Designing a minibinder against universal stress protein UspE

The target is universal stress protein UspE from Planctomycetia, or possibly one domain of it. Its binding site combines a helical face bearing hydrophobic and basic side chains with a neighbouring loop, where an isoleucine and a tyrosine sit among acidic residues.

Target sequence: MASLFNHLLVPLDFTPKNAAALRVALDMAKQNNARVTLMHVVETIDYADDEEIAAFYETLKKRARAKLESYAESFHDAKLSVAVKIVMGKTSRGIVSYAMQKDIDLVILSSHKVKLDEAPKGWATLSYQVSILCQCPVLLVK

Starting binder, 71 residues: SKTRLEERAEEIRRLRPVLEKRMAKDLEEAGLESPEDIKKMGKELKEMVEKLRRNLNRVDGLEDEEEEEEQ

Co-folded model of the target and the binder:
């Protein structure tokens, strides 16, 4: 029987919403013995070549890497292959480009909850953008 | 020792004038001194500072949920 979902990408913004996405990713990786990449995109501004701005971003990357490594511990404990990745730039572009380049076969995203009595404007959100642009399946975890 | 909130406020406080100075210099060199040009710069500065704040809040683990006026 053909294997599905052998390399999972889990973009994280380090909010509490990530807990559900990480749990789903861990369970799926255990079931499929899948590789997992935990990713954070650091969004950049203009003037990032300024020395003080560049130093700020180096600090952010270091802290973000430490957080990703802490999330990776449960995957390590489960004996799964896990890697961490920091990308600079725009979040949706970073996710989509990485998924295309690295043979990712499932992207697992945290998603916003939308109330039924609101006029939904979610079509411009990150999860919507990634879902439209990715060439592989995208799982939205709410 | 300082709290994480005080550290974040300090970092953003240092960077805002750096950005403002660079943006103002660009406007001056481009000859863009109208009230509309200055207003646009103010909006762009605010957006950049907010992006820096969001980045910092995320790596510190604080939720930056939008507080919508819709509620």
């Amino acid at each position: 029987m053909a294997s599905l979902f052998n390399h999972l990408l889990v973009p994280l913004d380090f909010t509490p919403k990530n807990a559900a996405a990480l749990r789903v990713a861990l369970d799926m990786a255990k079931q499929n013995n899948a590789r997992v990449t935990l990713m954070h995109v650091v969004e950049t501004i203009d003037y990032a070549d300024d020395e003080e701005i560049a130093a700020f971003y180096e600090t952010l990357k270091k802290r973000a890497r430490a957080k990703l490594e802490s999330y990776a511990e449960s995957f390590h404990d489960a004996k799964l292959s896990v890697a961490v990745k920091i990308v600079m730039g725009k979040t949706s572009r970073g996710i989509v480009s990485y998924a295309m380049q690295k043979d990712i076969d499932l992207v697992i995203l945290s998603s916003h909850k939308v109330k039924l009595d609101e006029a939904p404007k979610g079509w411009a959100t990150l999860s919507y953008q990634v879902s439209i642009l990715c060439q592989c399946p995208v799982l939205l975890v709410k | 020792s300082k709290t994480r909130l005080e550290e974040r406020a300090e970092e953003i406080r240092r960077l805002r004038p750096v950005l403002e100075k660079r943006m103002a210099k660009d406007l001056e060199e481009a000859g863009l001194e109208s009230p509309e040009d200055i207003k646009k710069m103010g909006k762009e500065l605010k957006e950049m500072v907010e992006k820096l704040r969001r980045n910092l809040n995320r790596v510190d683990g604080l939720e930056d949920e939008e507080e919508e006026e819709e509620q």

The binder presents two helices to this site. From helix 1, Leu15 and Leu19 rest against target Ile53 and its neighbours, while binder Arg22, Met23 and Asp26 gather around target Tyr47. Helix 2 runs from target Ile45 across Phe56 and Leu60 to Arg63. All complexes described here are computed models, and the binding outcomes are predictions rather than measurements. Each step mutates the current lead, the best binder so far, which at first is the starting design.

Step 1. N55I + V59M leaves predicted binding unchanged. On helix 2, Ile55 touches target Glu43 but cannot make the asparagine's hydrogen bond to that residue's backbone. Binder Met59 keeps the valine's packing and adds a backbone hydrogen bond to target Lys67. A loss and a gain may cancel, or both may be minor. Neither mutation is kept.

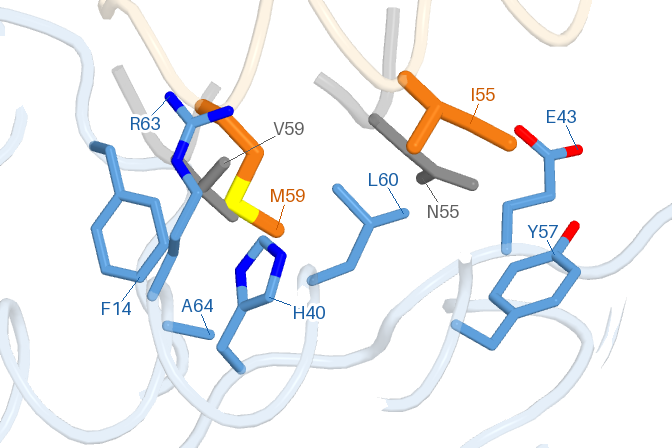
N55I + V59M near target Phe14, Glu43, Leu60 and Arg63, with old side chains in gray, new ones in orange and target residues in blue. Throughout, dashed lines are the polar contacts of just the one model drawn; the description keeps to bonds found in a majority of the models.

Step 2. With M23E + M48N, the modelled interface deteriorates. Binder Glu23 still lies against target Tyr47, but Asn48 reaches only target Ile45, whereas the methionine also covers Asp46 and Tyr47. Polar side chains probably make a poorer cover for the loop's hydrophobic residues, although the two effects cannot be separated. The starting design remains the current lead.

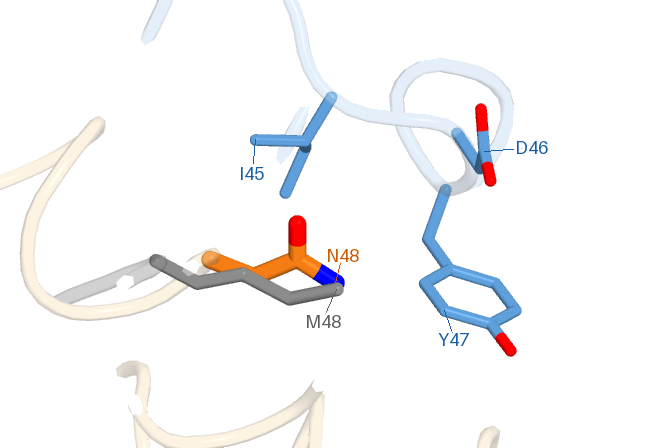
M48N beside target Ile45, Asp46 and Tyr47.

Step 3. R13A + D60L greatly improves predicted binding and becomes the current lead. Binder position 13 has no lasting contact before or after. At the end of helix 2, leucine replaces a salt bridge to target Arg63 with packing, and binder Glu7 now pairs with that arginine. Leucine may suit the arginine's aliphatic stem, and both new residues favor helices, but neither mutation can be credited alone.

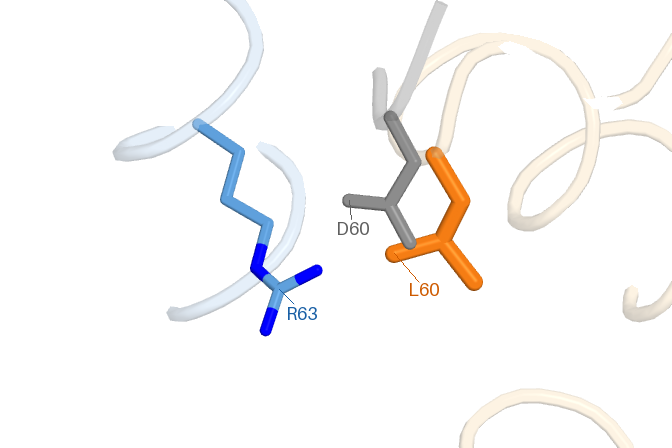
D60L beside target Arg63.

Step 4. R22L + E66D scores far below the current lead and is discarded. In the lead, binder Arg22 lies against target Tyr47 and forms a salt bridge with Asp50, while binder Glu66, in helix 3, makes no stable contact. The variant cannot be placed reliably on the target, so its contacts are unknown. Loss of the arginine is the likelier cause.

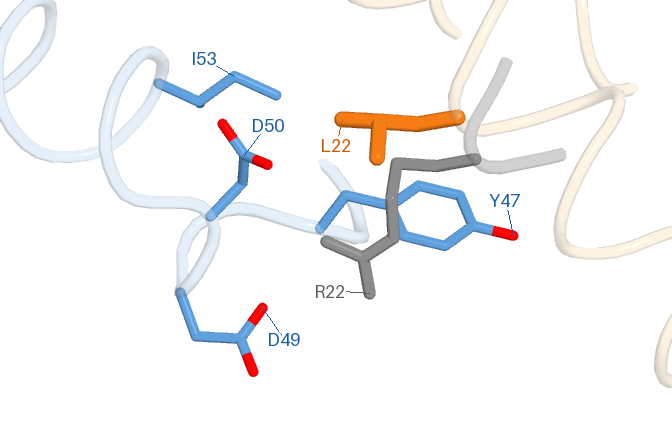
R22L, with the variant laid onto the earlier design's pose, near target Tyr47, Asp49, Asp50 and Ile53.

Step 5. With K51I, the modelled interface improves. Lys51 of helix 2 contacts target Ile45 in the lead; isoleucine fits against both Ile45 and Glu43, and binder Arg58 gains a salt bridge to that glutamate. A branched hydrophobic side chain plausibly covers this stretch of loop better than a flexible, charged one. The current lead now carries R13A + K51I + D60L.

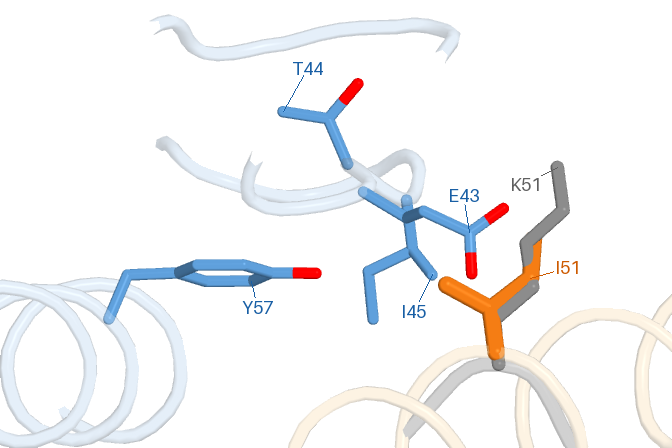
K51I among target Glu43, Thr44, Ile45 and Tyr57.

Step 6. E11K + R22K scores level with the current lead and is not adopted. Binder Lys11 rests on target Phe56, which the glutamate only grazes. Lys22 preserves the contact with target Tyr47 and the salt bridge to Asp50, though not the lead's bridge to Asp49. Another long, positive side chain seems able to stand in for arginine.

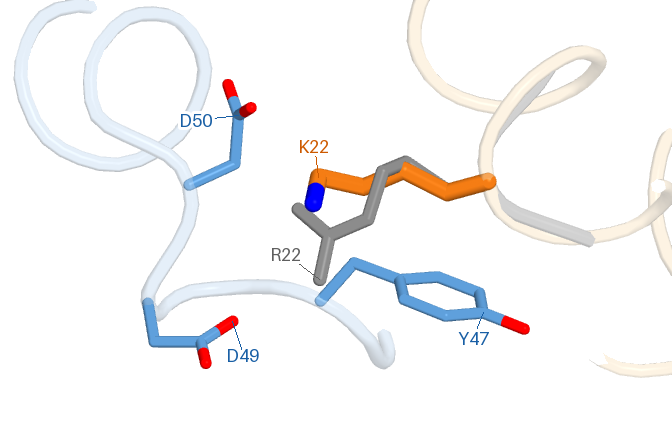
R22K beside target Tyr47, Asp49 and Asp50.

Step 7. After A24R + E69A, predicted binding is unchanged. Neither position, in helices 1 and 3 respectively, engages the target before or after mutation. Binder Arg58 picks up a contact with target Asp13 without evident benefit, and the current lead stands.

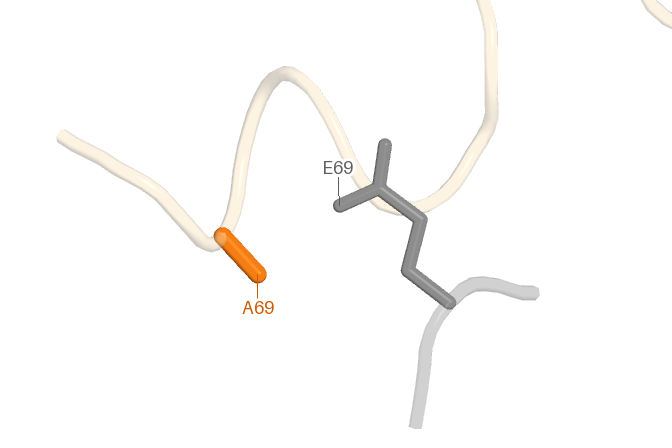
E69A, with the old binder laid onto the new pose and no target residue close enough to draw.

Step 8. K40R + E69A makes no appreciable difference to predicted binding and is set aside. The exchange in helix 2 conserves charge at a position without stable target contacts, and binder residue 69 again has no partner.

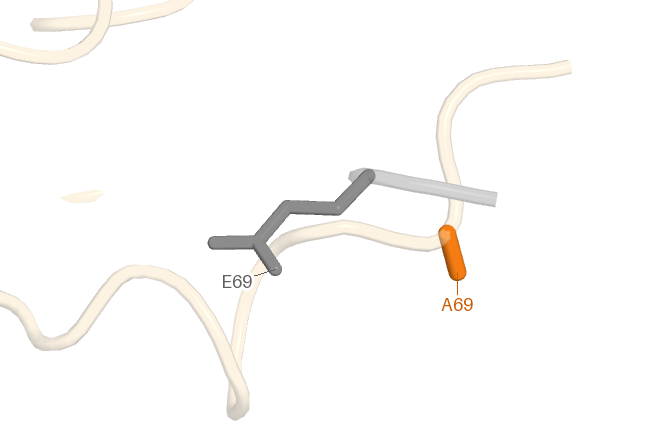
E69A after the old binder is superposed on the new pose, with no target residue in drawing range.

Step 9. R22L alone is predicted to impair binding severely. Leucine touches target Asp50 but gives up the salt bridges to Asp49 and Asp50 and the packing against Tyr47. Other contacts also disappear, including binder Glu7 with target Arg63 and binder Leu19 with target Ile45. Given the tolerance of lysine in step 6, this acidic loop appears to need a long, positive partner. The mutation could also account for step 4, and Arg22 stays.

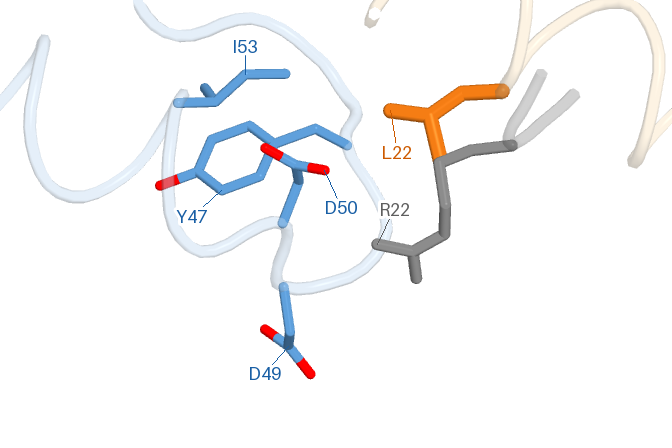
R22L among target Tyr47, Asp49, Asp50 and Ile53.

Step 10. R4L + E29R scores about the same as the current lead. Both positions lie in helix 1 and lack persistent target contacts in either form. Binder Leu52 gains a contact with target Tyr57, but this brings no predicted advantage, and the pair is dropped.

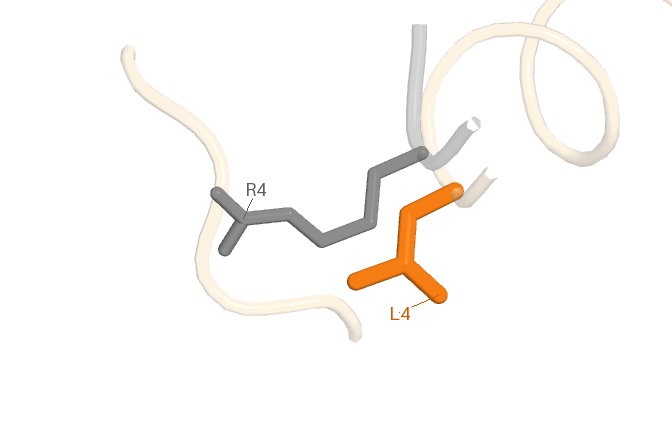
R4L, with no target residue near enough to show.

Step 11. L56S reduces predicted binding. Serine in helix 2 still touches target Phe56, and the binder even gains contacts elsewhere with target Ile53, Phe56 and Tyr57, so the pattern of contacts does not explain the decline. A small polar residue probably buries the aromatic ring less effectively than leucine does. Binder Leu56 is retained.

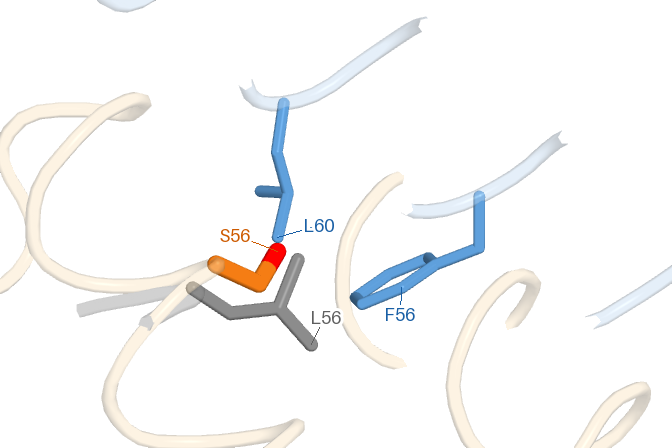
L56S beside target Phe56 and Leu60.

Step 12. With V18L + E69R, the modelled interface is neither better nor worse. Val18 of helix 1 touches target Glu52 and Ile53, whereas leucine touches only Glu52; binder residue 69 remains unengaged. The valine's contact with target Ile53 seems dispensable, and the current lead carries on.

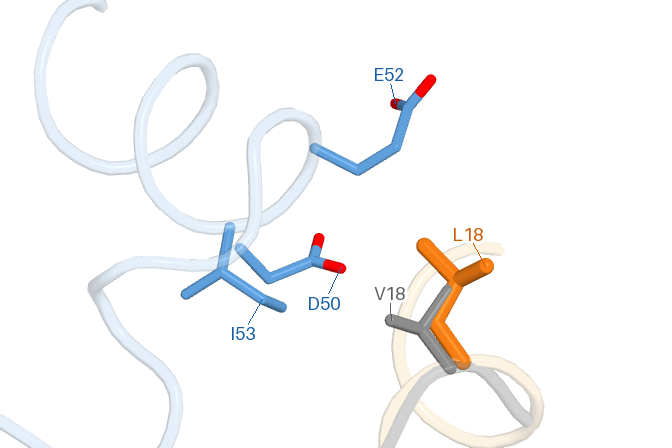
V18L near target Asp50, Glu52 and Ile53.

Step 13. E7K + N55H scores below the current lead and is not kept. Reversing the charge at binder position 7 removes its salt bridge to target Arg63, which pairs with binder Glu11 instead. His55 keeps the hydrogen bond to the target Glu43 backbone and shifts its packing toward Val42, while binder Arg58 loses its contacts with target His40 and Glu43. The charge reversal, the bulkier ring or both could be responsible.

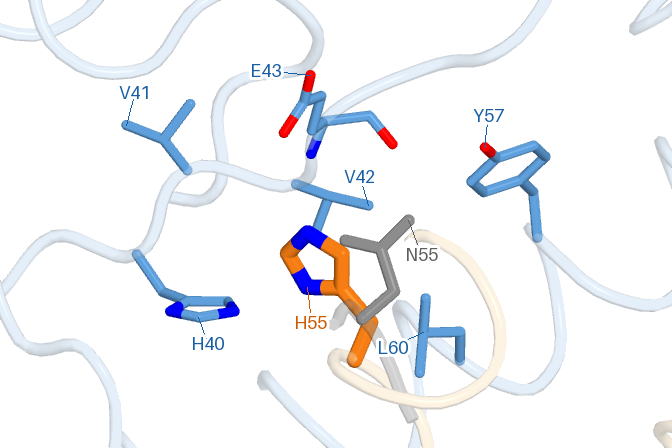
N55H among target His40, Val42, Glu43, Tyr57 and Leu60.

Step 14. L52M + L56Y sharply reduces predicted binding and is rejected. On helix 2, Met52 retains the contacts with target Ile45 and Phe56, and Tyr56 reaches target Leu60 as well as Phe56. Nothing in these contacts accounts for the loss. The longer methionine or larger tyrosine may fit poorly in space that suits leucine, since touching more of a target does not guarantee a better fit.

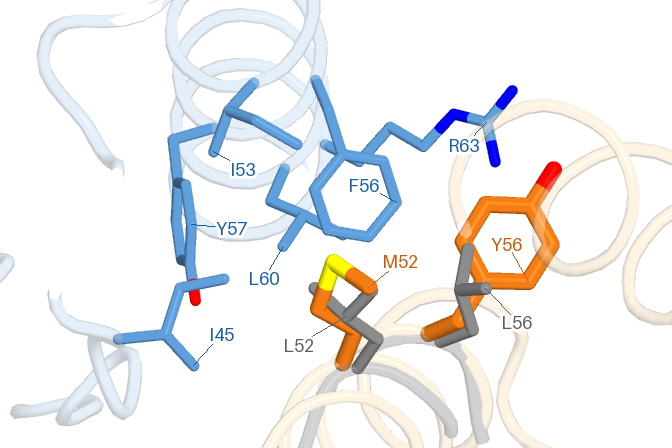
L52M + L56Y near target Ile45, Phe56, Tyr57 and Leu60.

Step 15. With L15N + L52M, the modelled interface deteriorates drastically, and both leucines stay. In the lead, binder Leu15 meets target Glu52 and Phe56, while binder Leu52 meets target Ile45 and Phe56. No dependable bound arrangement emerges for the variant. A polar asparagine may disrupt this hydrophobic cluster, but L52M also appears in step 14 and could contribute to both losses.

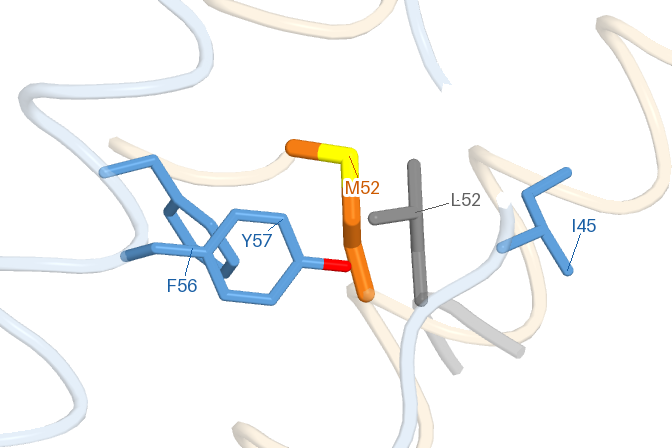
L52M near target Ile45, Phe56 and Tyr57.

Step 16. D26Q + L60N is predicted to impair binding and is discarded. Binder Gln26 preserves the hydrogen bond and packing with target Tyr47. Binder Asn60 hydrogen-bonds to target Arg63, which the leucine only brushes in the current lead, and the salt bridge from binder Glu7 disappears. That bridge is also absent with the original Asp60, suggesting that a polar residue here competes for the arginine, although a cost from D26Q cannot be excluded.

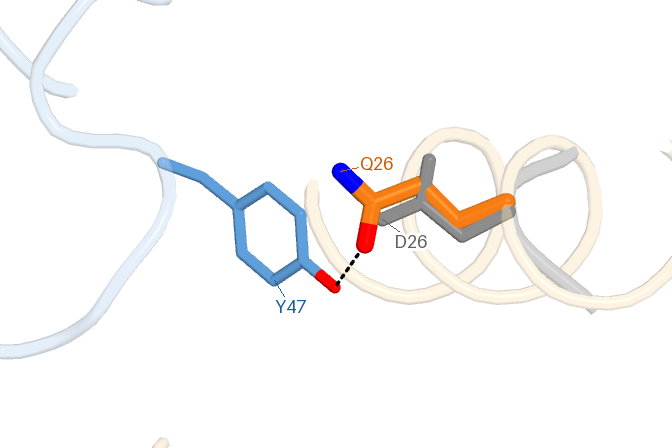
D26Q beside target Tyr47.

Step 17. E70A leaves predicted binding where it is. Neither glutamate nor alanine at this helix 3 position holds a contact with the target, so the charge appears to matter little. The current lead is retained.

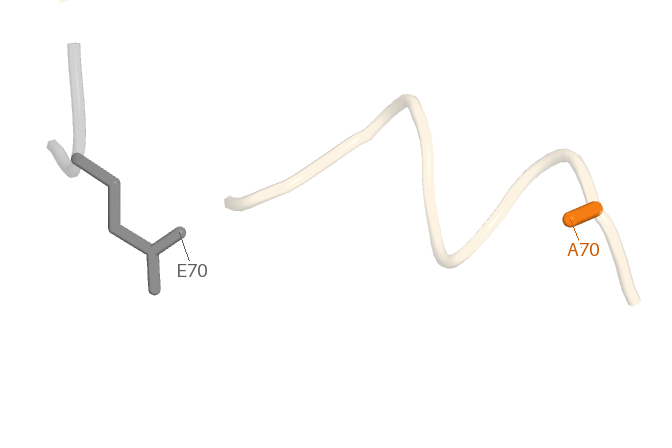
E70A, with the old binder overlaid on the new pose and no target residue close enough to show.

Step 18. R54K + V59I scores on a par with the current lead and is not carried forward. Target Glu43 loses its salt bridges to binder residues 54 and 58. Meanwhile, Ile59 keeps the valine's packing and adds a contact with target Phe14 and a backbone hydrogen bond to Lys67. As in step 1, the changes may offset each other or simply be small.

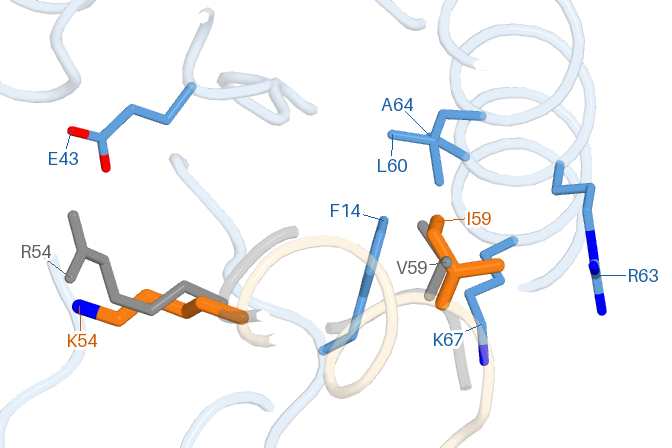
R54K + V59I near target Phe14, Glu43, Leu60, Arg63 and Lys67.

The best design overall is the lead established in step 5, R13A + K51I + D60L. It scores far above the starting binder, and its interface is modelled with confidence.

Final sequence: SKTRLEERAEEIARLRPVLEKRMAKDLEEAGLESPEDIKKMGKELKEMVEILRRNLNRVLGLEDEEEEEEQ

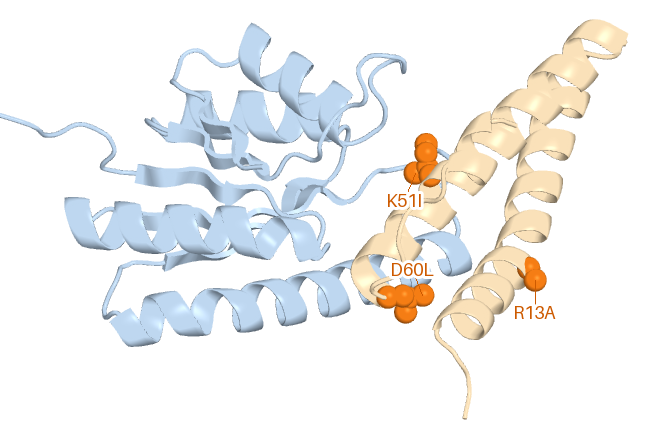
The whole final complex, with the target in pale blue, the binder in pale orange and side chains that differ from the start as orange spheres.

The predictions favor a binder with a closely fitted hydrophobic centre. Binder Leu15, Leu19, Leu52 and Leu56 cover the patch formed by target Ile45, Ile53 and Phe56, while binder Met23, Met48 and Ile51 extend the cover along the target loop. Single mutations support isoleucine over lysine at position 51 and leucine over serine at 56. Leucine at binder position 60 and alanine at 13 are favored as a pair.

Around this centre, the models favor complementary charge. The clearest case is a long, positive side chain at binder position 22, lying against target Tyr47 and reaching Asp50. Less certainly, they favor glutamate at binder position 7, opposite target Arg63. Binder Asp26 and Asn55 supply hydrogen bonds to target Tyr47 and the Glu43 backbone, although neither is shown to be essential.

The changes to avoid, on these predictions, are an uncharged hydrophobic residue at binder position 22 and a small polar one at 56. Paired mutations also caution against polar replacements at 15, 23, 48 and 60, and against longer or bulkier side chains at 52 and 56 together. Positions 18 and 59 appear to tolerate other hydrophobic residues, and the mutations tried in helix 3 offer no predicted gain.